A nanobody against a Bacillaceae RNA polymerase sigma subunit

The starting design was a nanobody that sat against a largely helical surface of a sigma subunit of RNA polymerase from Bacillaceae, using its three binding loops (CDRs) and part of its framework. All structures and binding effects described here came from computation, not measurement.

Target sequence: MDKIEWKEWLERMVAGDQKAFQHIYELTSKDVFRTVSFLIEDQHDVDDIVNGVYIRMWKSIAKYDPQRPFSFWLHSLVVHEIQDWRRKLWRRFRILEKNKEFWQDQFYKTDEEVLHKETRSELLELVKTLSYKHREVIIMRYFHEYSLEEIGLLVGIPIGTVKSRLHTAHRQLRKEMGKLPVEEGEKINGF

Starting nanobody: QVQLQESGGGLVQAGGSLRLSCAASGTDSSFDIMGWYRQAPGKERELVAGIDLGGEKLYADSVKSRFTISRDNAKNTVYLQMNSLKPEDTAVYYCAALTVKDDETFYWGQGTQVTVSS

Predicted structure:
């Protein structure tokens, strides 16, 4: 879809057009779901996070800068939503003695049958063994092909931190695979 | 019924090391955060360390650099490696686990005694 058609749909969504929202959702939801699924270990959390991303998109679309690709902005919303999710979990964990503060915020999920996503790649399962901060930069670099500078902007960290996280992530992945040509030899086709 | 079972506590001389383990049973689900609290005699229970499913770690300032938390998600088990132990680390250590699925915010273990002699 060329940039002019995207601009028209986005302008309609800013004006409150629910058909435009539905159309953008249909075009982007597979990518958003896959991105969240790669980043989050527990698949039962994925649907709630994806829902939060689209609520954030609806509320924030007027702030989108059309000089940047829409997918970049949408992936920044994914990162922000996951960061908020993780921050809420850590806040609750640190306040264990105050049970009243936690019992009301937790339960929005019922027992639902969740469609199992096929695990297609041993490499993706290997990537999930990384800590979140290392997995995040690996996914943005290799699945979405963002530059180091773009990753820094998207995640909100200095480029030097992006580089060190990628280096550590590559070392961990090579260790798990039991194979390395270290200095020339990060695998081109894989994580 | 979810149960958390700690092990690895005991008596050790100052400067020594201990490794605590906490295995969860009674559920196939992973916990979003697992970790450790401790309570010394006459003091309030305090956070020692936590680790989430993604491997992000949190330590109390008093144990930073001396303690290392880790987890095995497949076994629903969390570990605390405690090095360079001090008499001030003497406490009952409680395993703690959090999931967003339950109305109860937290599960607690029964605690394991760690005593560091001078």
């Amino acid at each position: 879809m060329d940039k002019i058609e995207w601009k028209e749909w986005l302008e309609r969504m800013v004006a409150g057009d629910q058909k435009a929202f539905q159309h953008i959702y249909e075009l982007t939801s597979k990518d958003v779901f896959r991105t969240v699924s790669f980043l989050i270990e527990d698949q039962h959390d994925v649907d709630d996070i994806v829902n939060g991303v689209y609520i954030r998109m609806w509320k924030s679309i007027a702030k989108y800068d059309p000089q940047r690709p829409f997918s970049f902005w949408l992936h920044s919303l994914v990162v922000h939503e996951i960061q908020d999710w993780r921050r809420k979990l850590w806040r609750r964990f640190r306040i264990l003695e105050k049970n009243k503060e936690f019992w009301q915020d937790q339960f929005y999920k019922t027992d639902e049958e969740v469609l199992h996503k096929e695990t297609r790649s041993e490499l993706l399962e290997l990537v999930k063994t990384l800590s979140y901060k290392h997995r995040e930069v690996i996914i943005m670099r290799y699945f979405h092909e963002y530059s180091l500078e773009e990753i820094g902007l998207l995640v909100g960290i200095p480029i030097g931190t992006v580089k060190s996280r990628l280096h550590t992530a590559h070392r961990q992945l090579r260790k798990e695979m039991g194979k390395l040509p270290v200095e020339e030899g990060e695998k081109i086709n894989g994580f | 019924q979810v149960q958390l079972q700690e092990s690895g506590g005991g008596l050790v001389q100052a400067g020594g090391s201990l490794r605590l383990s906490c295995a969860a049973s009674g559920t196939d689900s992973s916990f979003d955060i697992m970790g450790w609290y401790r309570q010394a005699p006459g003091k309030e229970r305090e956070l020692v360390a936590g680790i989430d499913l993604g491997g992000e770690k949190l330590y109390a300032d008093s144990v930073k650099s001396r303690f290392t938390i880790s987890r095995d998600n497949a076994k629903n088990t969390v570990y605390l490696q405690m090095n360079s132990l001090k008499p001030e680390d003497t406490a009952v250590y409680y395993c703690a686990a959090l999931t967003v699925k339950d109305d109860e915010t937290f599960y607690w273990g029964q605690g394991t005694q760690v005593t560091v002699s001078s």

Residues are numbered sequentially along each chain, not by an antibody scheme. The binder's Ile33, Tyr37, Leu47, Leu58, Leu98 and Phe106 gathered around a hydrophobic patch formed by the target's Leu89, Trp90, Phe93 and Leu96. In CDR2, Asp52 and Glu56 made salt bridges to the target's Arg86, while Asp32 in CDR1 lay near the target's Asp45.

The first round put arginine in place of Lys57 in CDR2, and this produced essentially unaltered predicted binding. The lysine had only grazed the target's Trp90, and the arginine found no lasting partner. The binder moved and its Glu104 gained a salt bridge to the target's Arg92, with no net benefit. The starting design remained the working design.

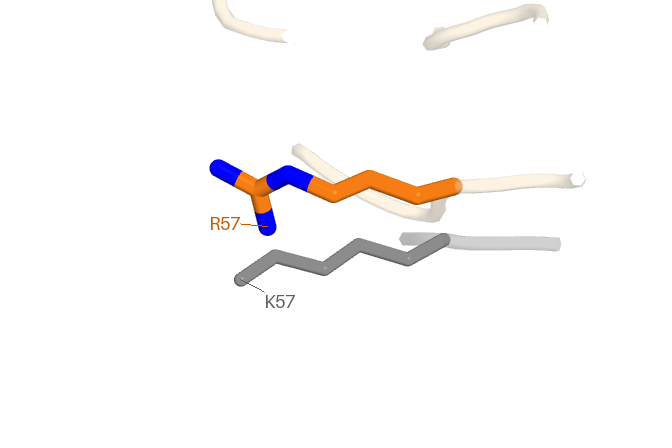
Arginine in place of Lys57, with the old side chain gray and the new one orange; target residues, blue in these close-ups, are too distant to be drawn here. These views use one predicted model apiece and draw its polar contacts as dashes; the text counts only contacts that most of the models share.

The next round combined tyrosine in place of Gly50, arginine in place of Leu53 and asparagine in place of Asp103. Carrying these, the binder was predicted to attach far less firmly, and could not be placed reliably. Gly50 had sat at the edge of the target's Trp90 and Phe93, Leu53 against its Glu41, and Asp103 just within reach of its Gln106. A tyrosine ring may not have fitted where glycine did, but blame could not be assigned. All three were dropped.

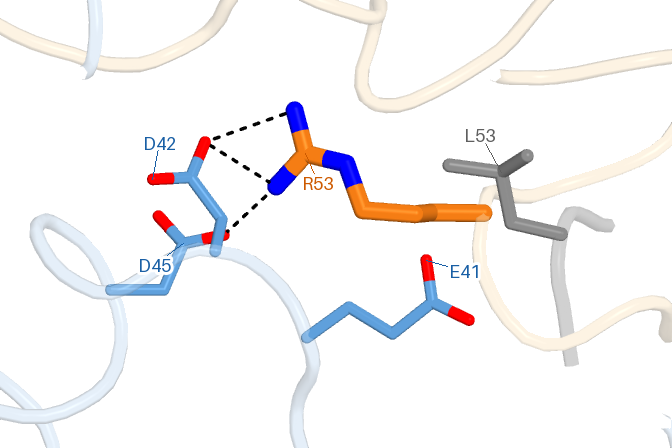
Arginine in place of Leu53, with the target's Glu41, Asp42 and Asp45.

In a variant with serine in place of Gly54, arginine in place of Lys101 and leucine in place of Glu104, the modelled hold on the target was stronger. Gly54 had made only glancing contacts, whereas the serine hydrogen-bonded to the target's Arg86 and rested against its Tyr132. In CDR3, Arg101 kept the lysine's contact with the target's His44, and Leu104 lay along the target's Arg92, where the glutamate had held nothing consistently. The binder also resettled, with Ser30 gaining a backbone hydrogen bond to the target's Asp42. No single mutation could be credited, and all three entered the working design.

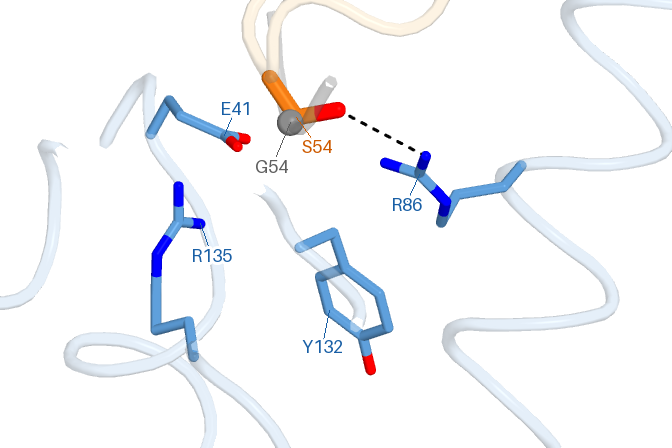
Serine in place of Gly54, with the target's Glu41, Arg86, Tyr132 and Arg135.

In the presence of arginine in place of Asp28, tyrosine in place of Asp52 and glutamate in place of Asp102, predicted binding appeared greatly diminished, and no dependable arrangement emerged. Asp28 and Asp102 had lacked regular partners, but Asp52 had formed a salt bridge with the target's Arg86 and a hydrogen bond with its Trp90. Trading that small acid for a bulky neutral ring was the likeliest cause. The set was discarded.

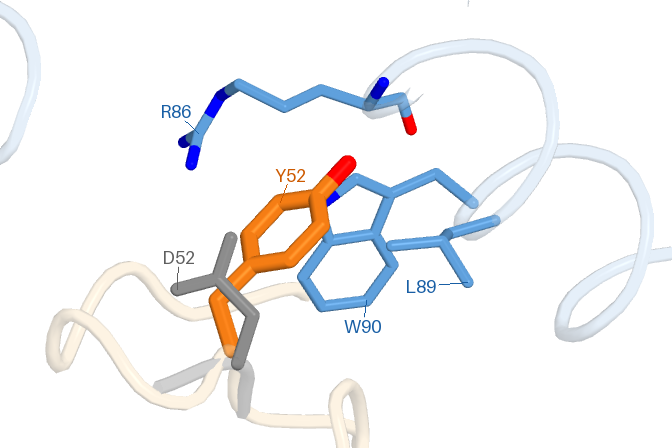
Tyrosine in place of Asp52, with the target's Arg86, Leu89 and Trp90.

With leucine in place of Gly50 and isoleucine in place of Leu58, the interface was computed to bind far worse, leaving the binder's position uncertain. Both sites faced the target's Trp90, with Leu58 also lying against its Arg94. Added bulk at position 50 or altered branching at position 58 could have disturbed the fit. Neither was kept.

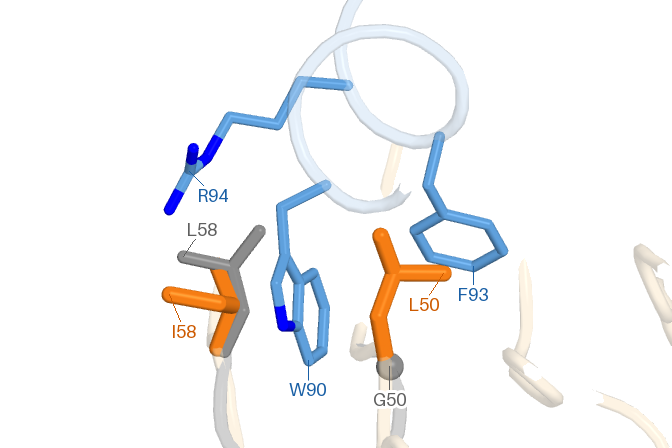
Leucine in place of Gly50 and isoleucine in place of Leu58, with the target's Trp90, Phe93 and Arg94.

Phenylalanine in place of Ser29 in CDR1 produced tighter predicted binding. The contacts did not explain this: the serine had touched the target's His44, the phenylalanine had no consistent partner, and the binder's Ser30 lost its hydrogen bond to the target's Asp42. The binder did settle differently, so the effect may have been indirect. Phe29 joined the working design.

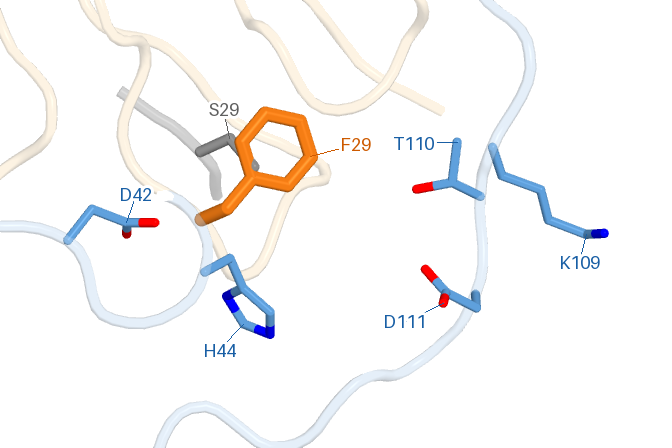
Phenylalanine in place of Ser29, with the target's Asp42, His44 and Lys109.

Carrying isoleucine in place of Val100 in CDR3, the binder was expected to attach less firmly. Valine had nestled against the target's Trp85 and Leu89, but isoleucine kept only Trp85. As the binder moved, Ser30 regained its bond to the target's Asp42, while Arg101 lost a salt bridge it had by then formed with that residue. Even one extra carbon seemed enough to unsettle the loop, and valine stayed.

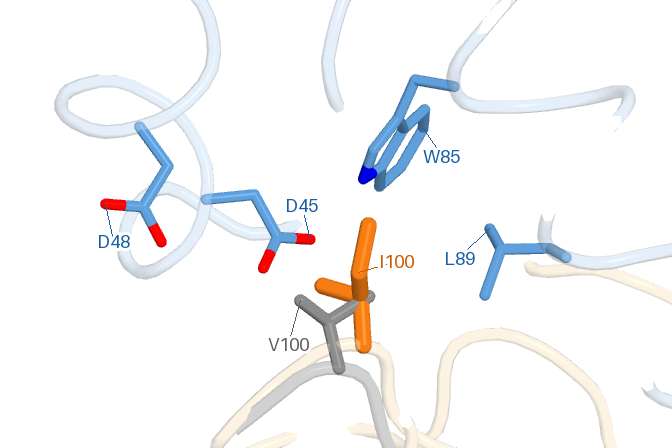
Isoleucine in place of Val100, with the target's Asp45, Trp85 and Leu89.

In the variant with valine in place of Ile51 and aspartate in place of Ser54, the predicted hold was much weaker. Position 51 skimmed the target's Trp90 either way. Asp54 gave up the serine's hydrogen bond to the target's Arg86 and met its Ser131, Tyr132 and Lys133, bonding to the Tyr132 backbone. The binder's Glu56 also lost its salt bridge to Arg86, and Leu53 left the target's Glu41. Another acid in an already acidic loop may have displaced CDR2, though the valine could have contributed. Both were rejected.

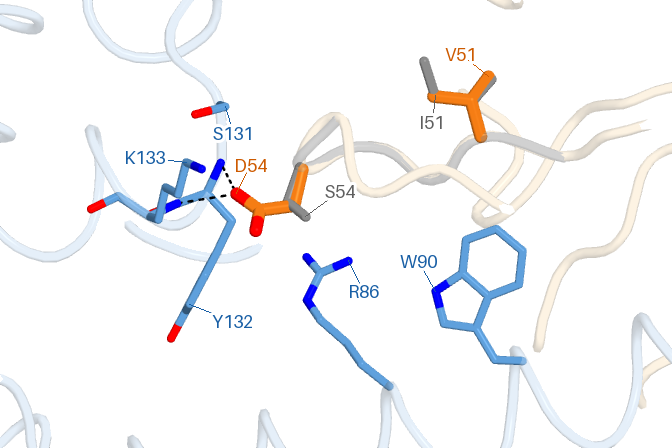
Aspartate in place of Ser54 and valine in place of Ile51, with the target's Arg86, Trp90, Tyr132 and Lys133.

With phenylalanine in place of Ser54, modelled binding appeared diminished. The ring reached the target's Ile40, Trp85, Arg86 and Tyr132, but could not supply the serine's hydrogen bond, and the binder's Leu53 again parted from the target's Glu41. Broader contact apparently did not make up for a small, well-placed hydroxyl, so serine was retained.

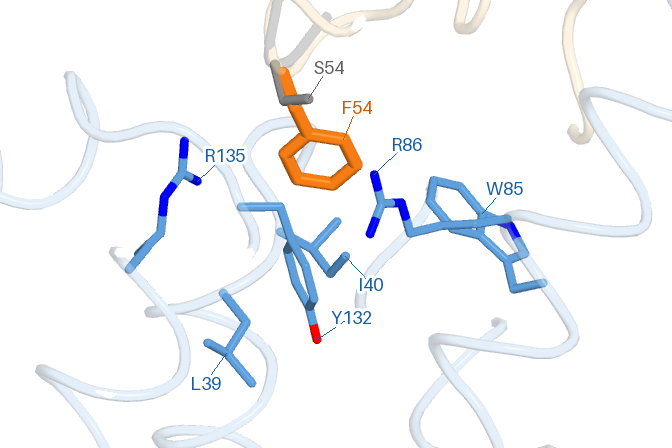
Phenylalanine in place of Ser54, with the target's Ile40, Trp85, Arg86 and Tyr132.

For leucine in place of Gly50 on its own, the interface was predicted to bind far worse, and no trustworthy placement was found. This mutation was thus sufficient to account for the earlier result with Ile58. Glycine's light contact with the target's Trp90 and Phe93 probably marked a space too tight for a large side chain, which fitted the tyrosine variant too. Gly50 stayed.

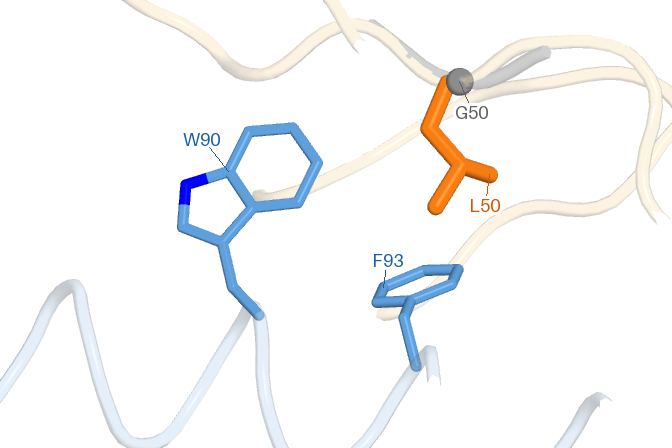
Leucine in place of Gly50, with the target's Trp90 and Phe93.

Phenylalanine in place of Asp28, glycine in place of Phe29 and phenylalanine in place of Ile33 together produced much weaker predicted binding, without a well-defined complex. Of these CDR1 residues, only Ile33 had engaged the target steadily, fitting against its Leu89, Trp90 and Phe93. A ring may have overcrowded that spot, although removing Phe29 also undid an earlier gain. None was adopted.

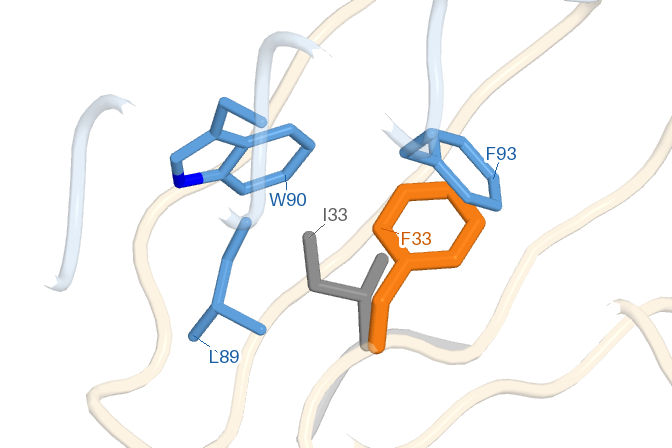
Phenylalanine in place of Ile33, with the target's Leu89, Trp90 and Phe93.

Carrying glutamate in place of Leu104 and threonine in place of Tyr107, the binder was modelled as attaching less firmly. Leucine had lain against the target's Lys88 and Arg92, with a backbone hydrogen bond to the latter. Glutamate gained a salt bridge to Arg92 but lost that bond and the Lys88 contact. The target's Asp42 also lost its salt bridge with the binder's Arg101 and came near the like-charged Asp32. The binder's position 107 had no regular partner in either form. The new charge pair seemed a poor trade, and both mutations were dropped.

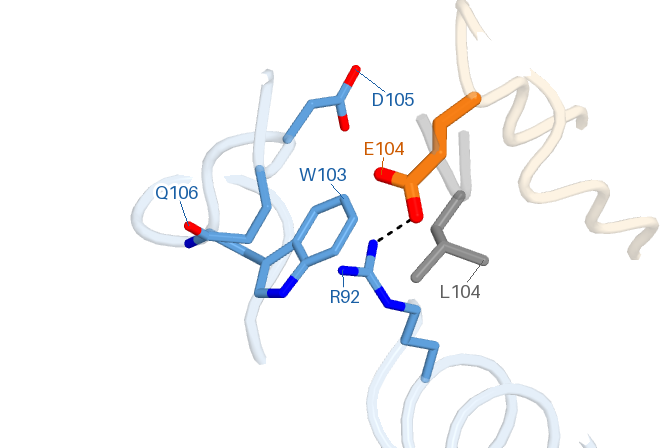
Glutamate in place of Leu104, with the target's Arg92, Trp103, Asp105 and Gln106.

In the variant with glutamine in place of Phe29 and asparagine in place of Thr105, the computed hold was weaker. Neither position engaged the target consistently before or after, so contacts offered no explanation, though the result agreed with an indirect role for Phe29. The working design was unchanged.

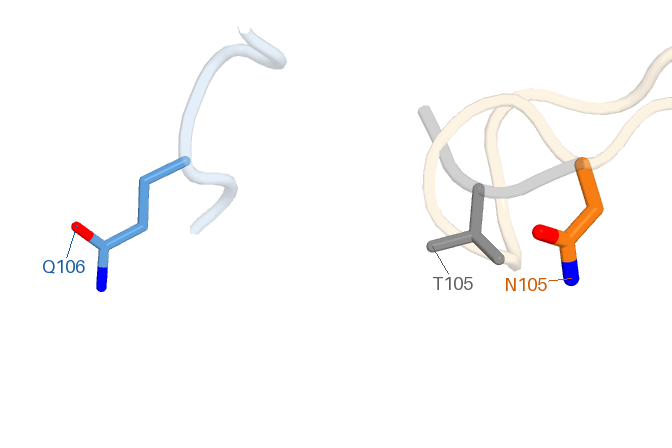
Asparagine in place of Thr105, with the target's Gln106.

In the presence of threonine in place of Asp28 and asparagine in place of Asp32, predicted binding appeared enhanced. Position 28 remained without a partner. Asp32 had faced the negative charge of the target's Asp45, whereas the similarly sized, neutral asparagine hydrogen-bonded to it, keeping contact with the target's Leu89 though not its Trp85. With the binder slightly resettled, Glu56 bonded to the target's Trp90, and Val100 and Leu104 reached its Phe107. Relief of repulsion was a plausible reason, although Asn32 was never tested alone. Both mutations entered the working design.

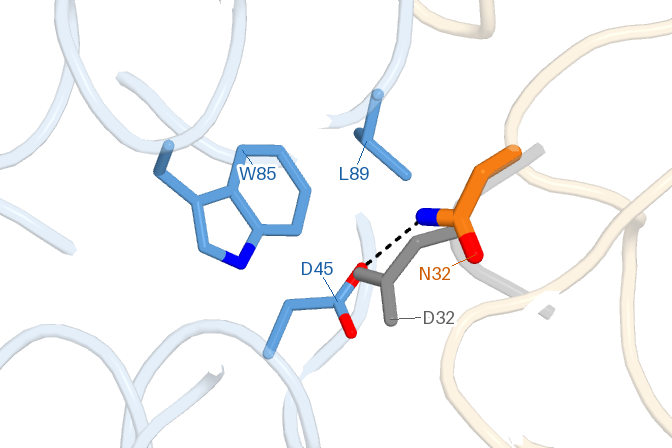
Asparagine in place of Asp32, with the target's Asp45, Trp85 and Leu89.

With threonine in place of Lys57 and glycine in place of Asp103, the interface was expected to bind worse. Position 57 still only brushed the target's Trp90, and position 103 swapped a faint contact with the target's Lys109 for faint ones with its Lys100 and Gln104. These changes explained little, though glycine may have loosened CDR3. Neither was carried forward.

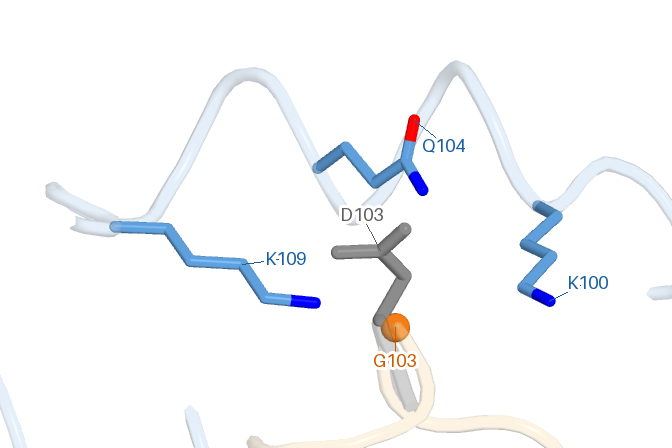
Glycine in place of Asp103, with the target's Lys100, Gln104 and Lys109.

Leucine in place of Ser30 left predicted binding about the same. Both side chains merely grazed the target's Asp42, which suggested that the leucine had little surface to bury itself against. Serine was kept.

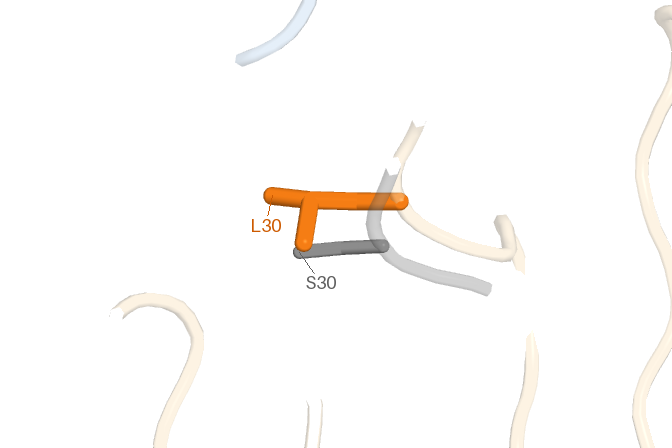
Leucine in place of Ser30, with no target residue near enough to be drawn.

Carrying glutamate in place of Leu58 and isoleucine in place of Leu104, the binder was predicted to attach less firmly. Glu58 stayed against the target's Trp90 and turned the leucine's contact with its Arg94 into a salt bridge, but the binder's Glu56 lost hold of Trp90. Ile104 still touched the target's Arg92, yet lost the backbone hydrogen bond to it and the contact with the target's Phe107. A charge beside the hydrophobic patch, altered branching in CDR3, or both may have been responsible. Both leucines stayed.

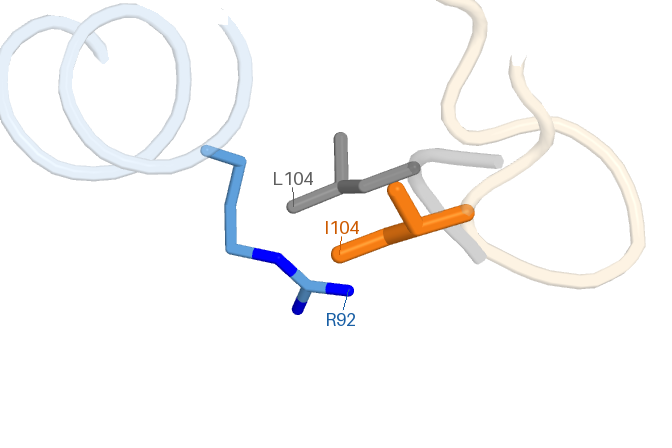
Isoleucine in place of Leu104, with the target's Arg92.

The best design overall carried Thr28, Phe29, Asn32, Ser54, Arg101 and Leu104. It was predicted to bind far better than the starting design, with moderate confidence in its modelled interface.

Final nanobody: QVQLQESGGGLVQAGGSLRLSCAASGTTFSFNIMGWYRQAPGKERELVAGIDLSGEKLYADSVKSRFTISRDNAKNTVYLQMNSLKPEDTAVYYCAALTVRDDLTFYWGQGTQVTVSS

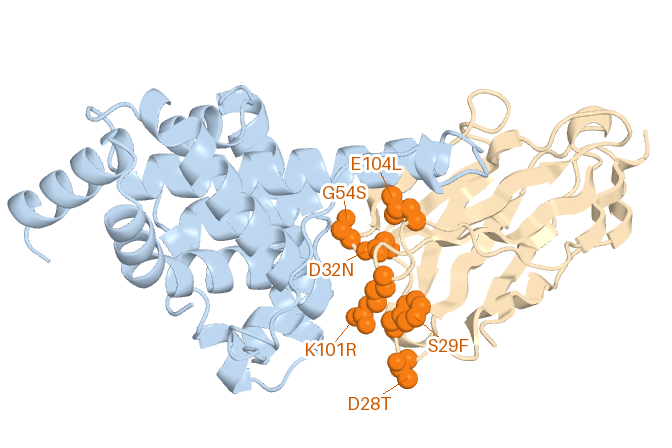
The final complex, with the target pale blue, the binder pale orange and the side chains that differ from the start as orange spheres.

The predictions favored a binder that covered the target's Leu89, Trp90, Phe93 and Leu96 with closely fitting hydrophobic side chains, including Ile33, Tyr37, Leu47, Leu58, Leu98 and Phe106, and left glycine at position 50. Around the target's Arg86, they favored the acids Asp52 and Glu56 and a small, neutral hydrogen-bonding residue at position 54. The target's acidic Asp45 and Asp42 were best met by a neutral amide at position 32 and arginine at 101. In CDR3, Val100 and Leu104 suited the target's Trp85, Arg92 and Phe107, while Phe29 in CDR1 was favored for reasons the contacts did not reveal.

The predictions argued against bulk at binder positions 50, 54 and 100 and, less certainly because other mutations came along, against rings at 33 and 52 or acids at 32, 54, 58 and 104. A new salt bridge or a broader contact was not favored when it came at the cost of the existing fit.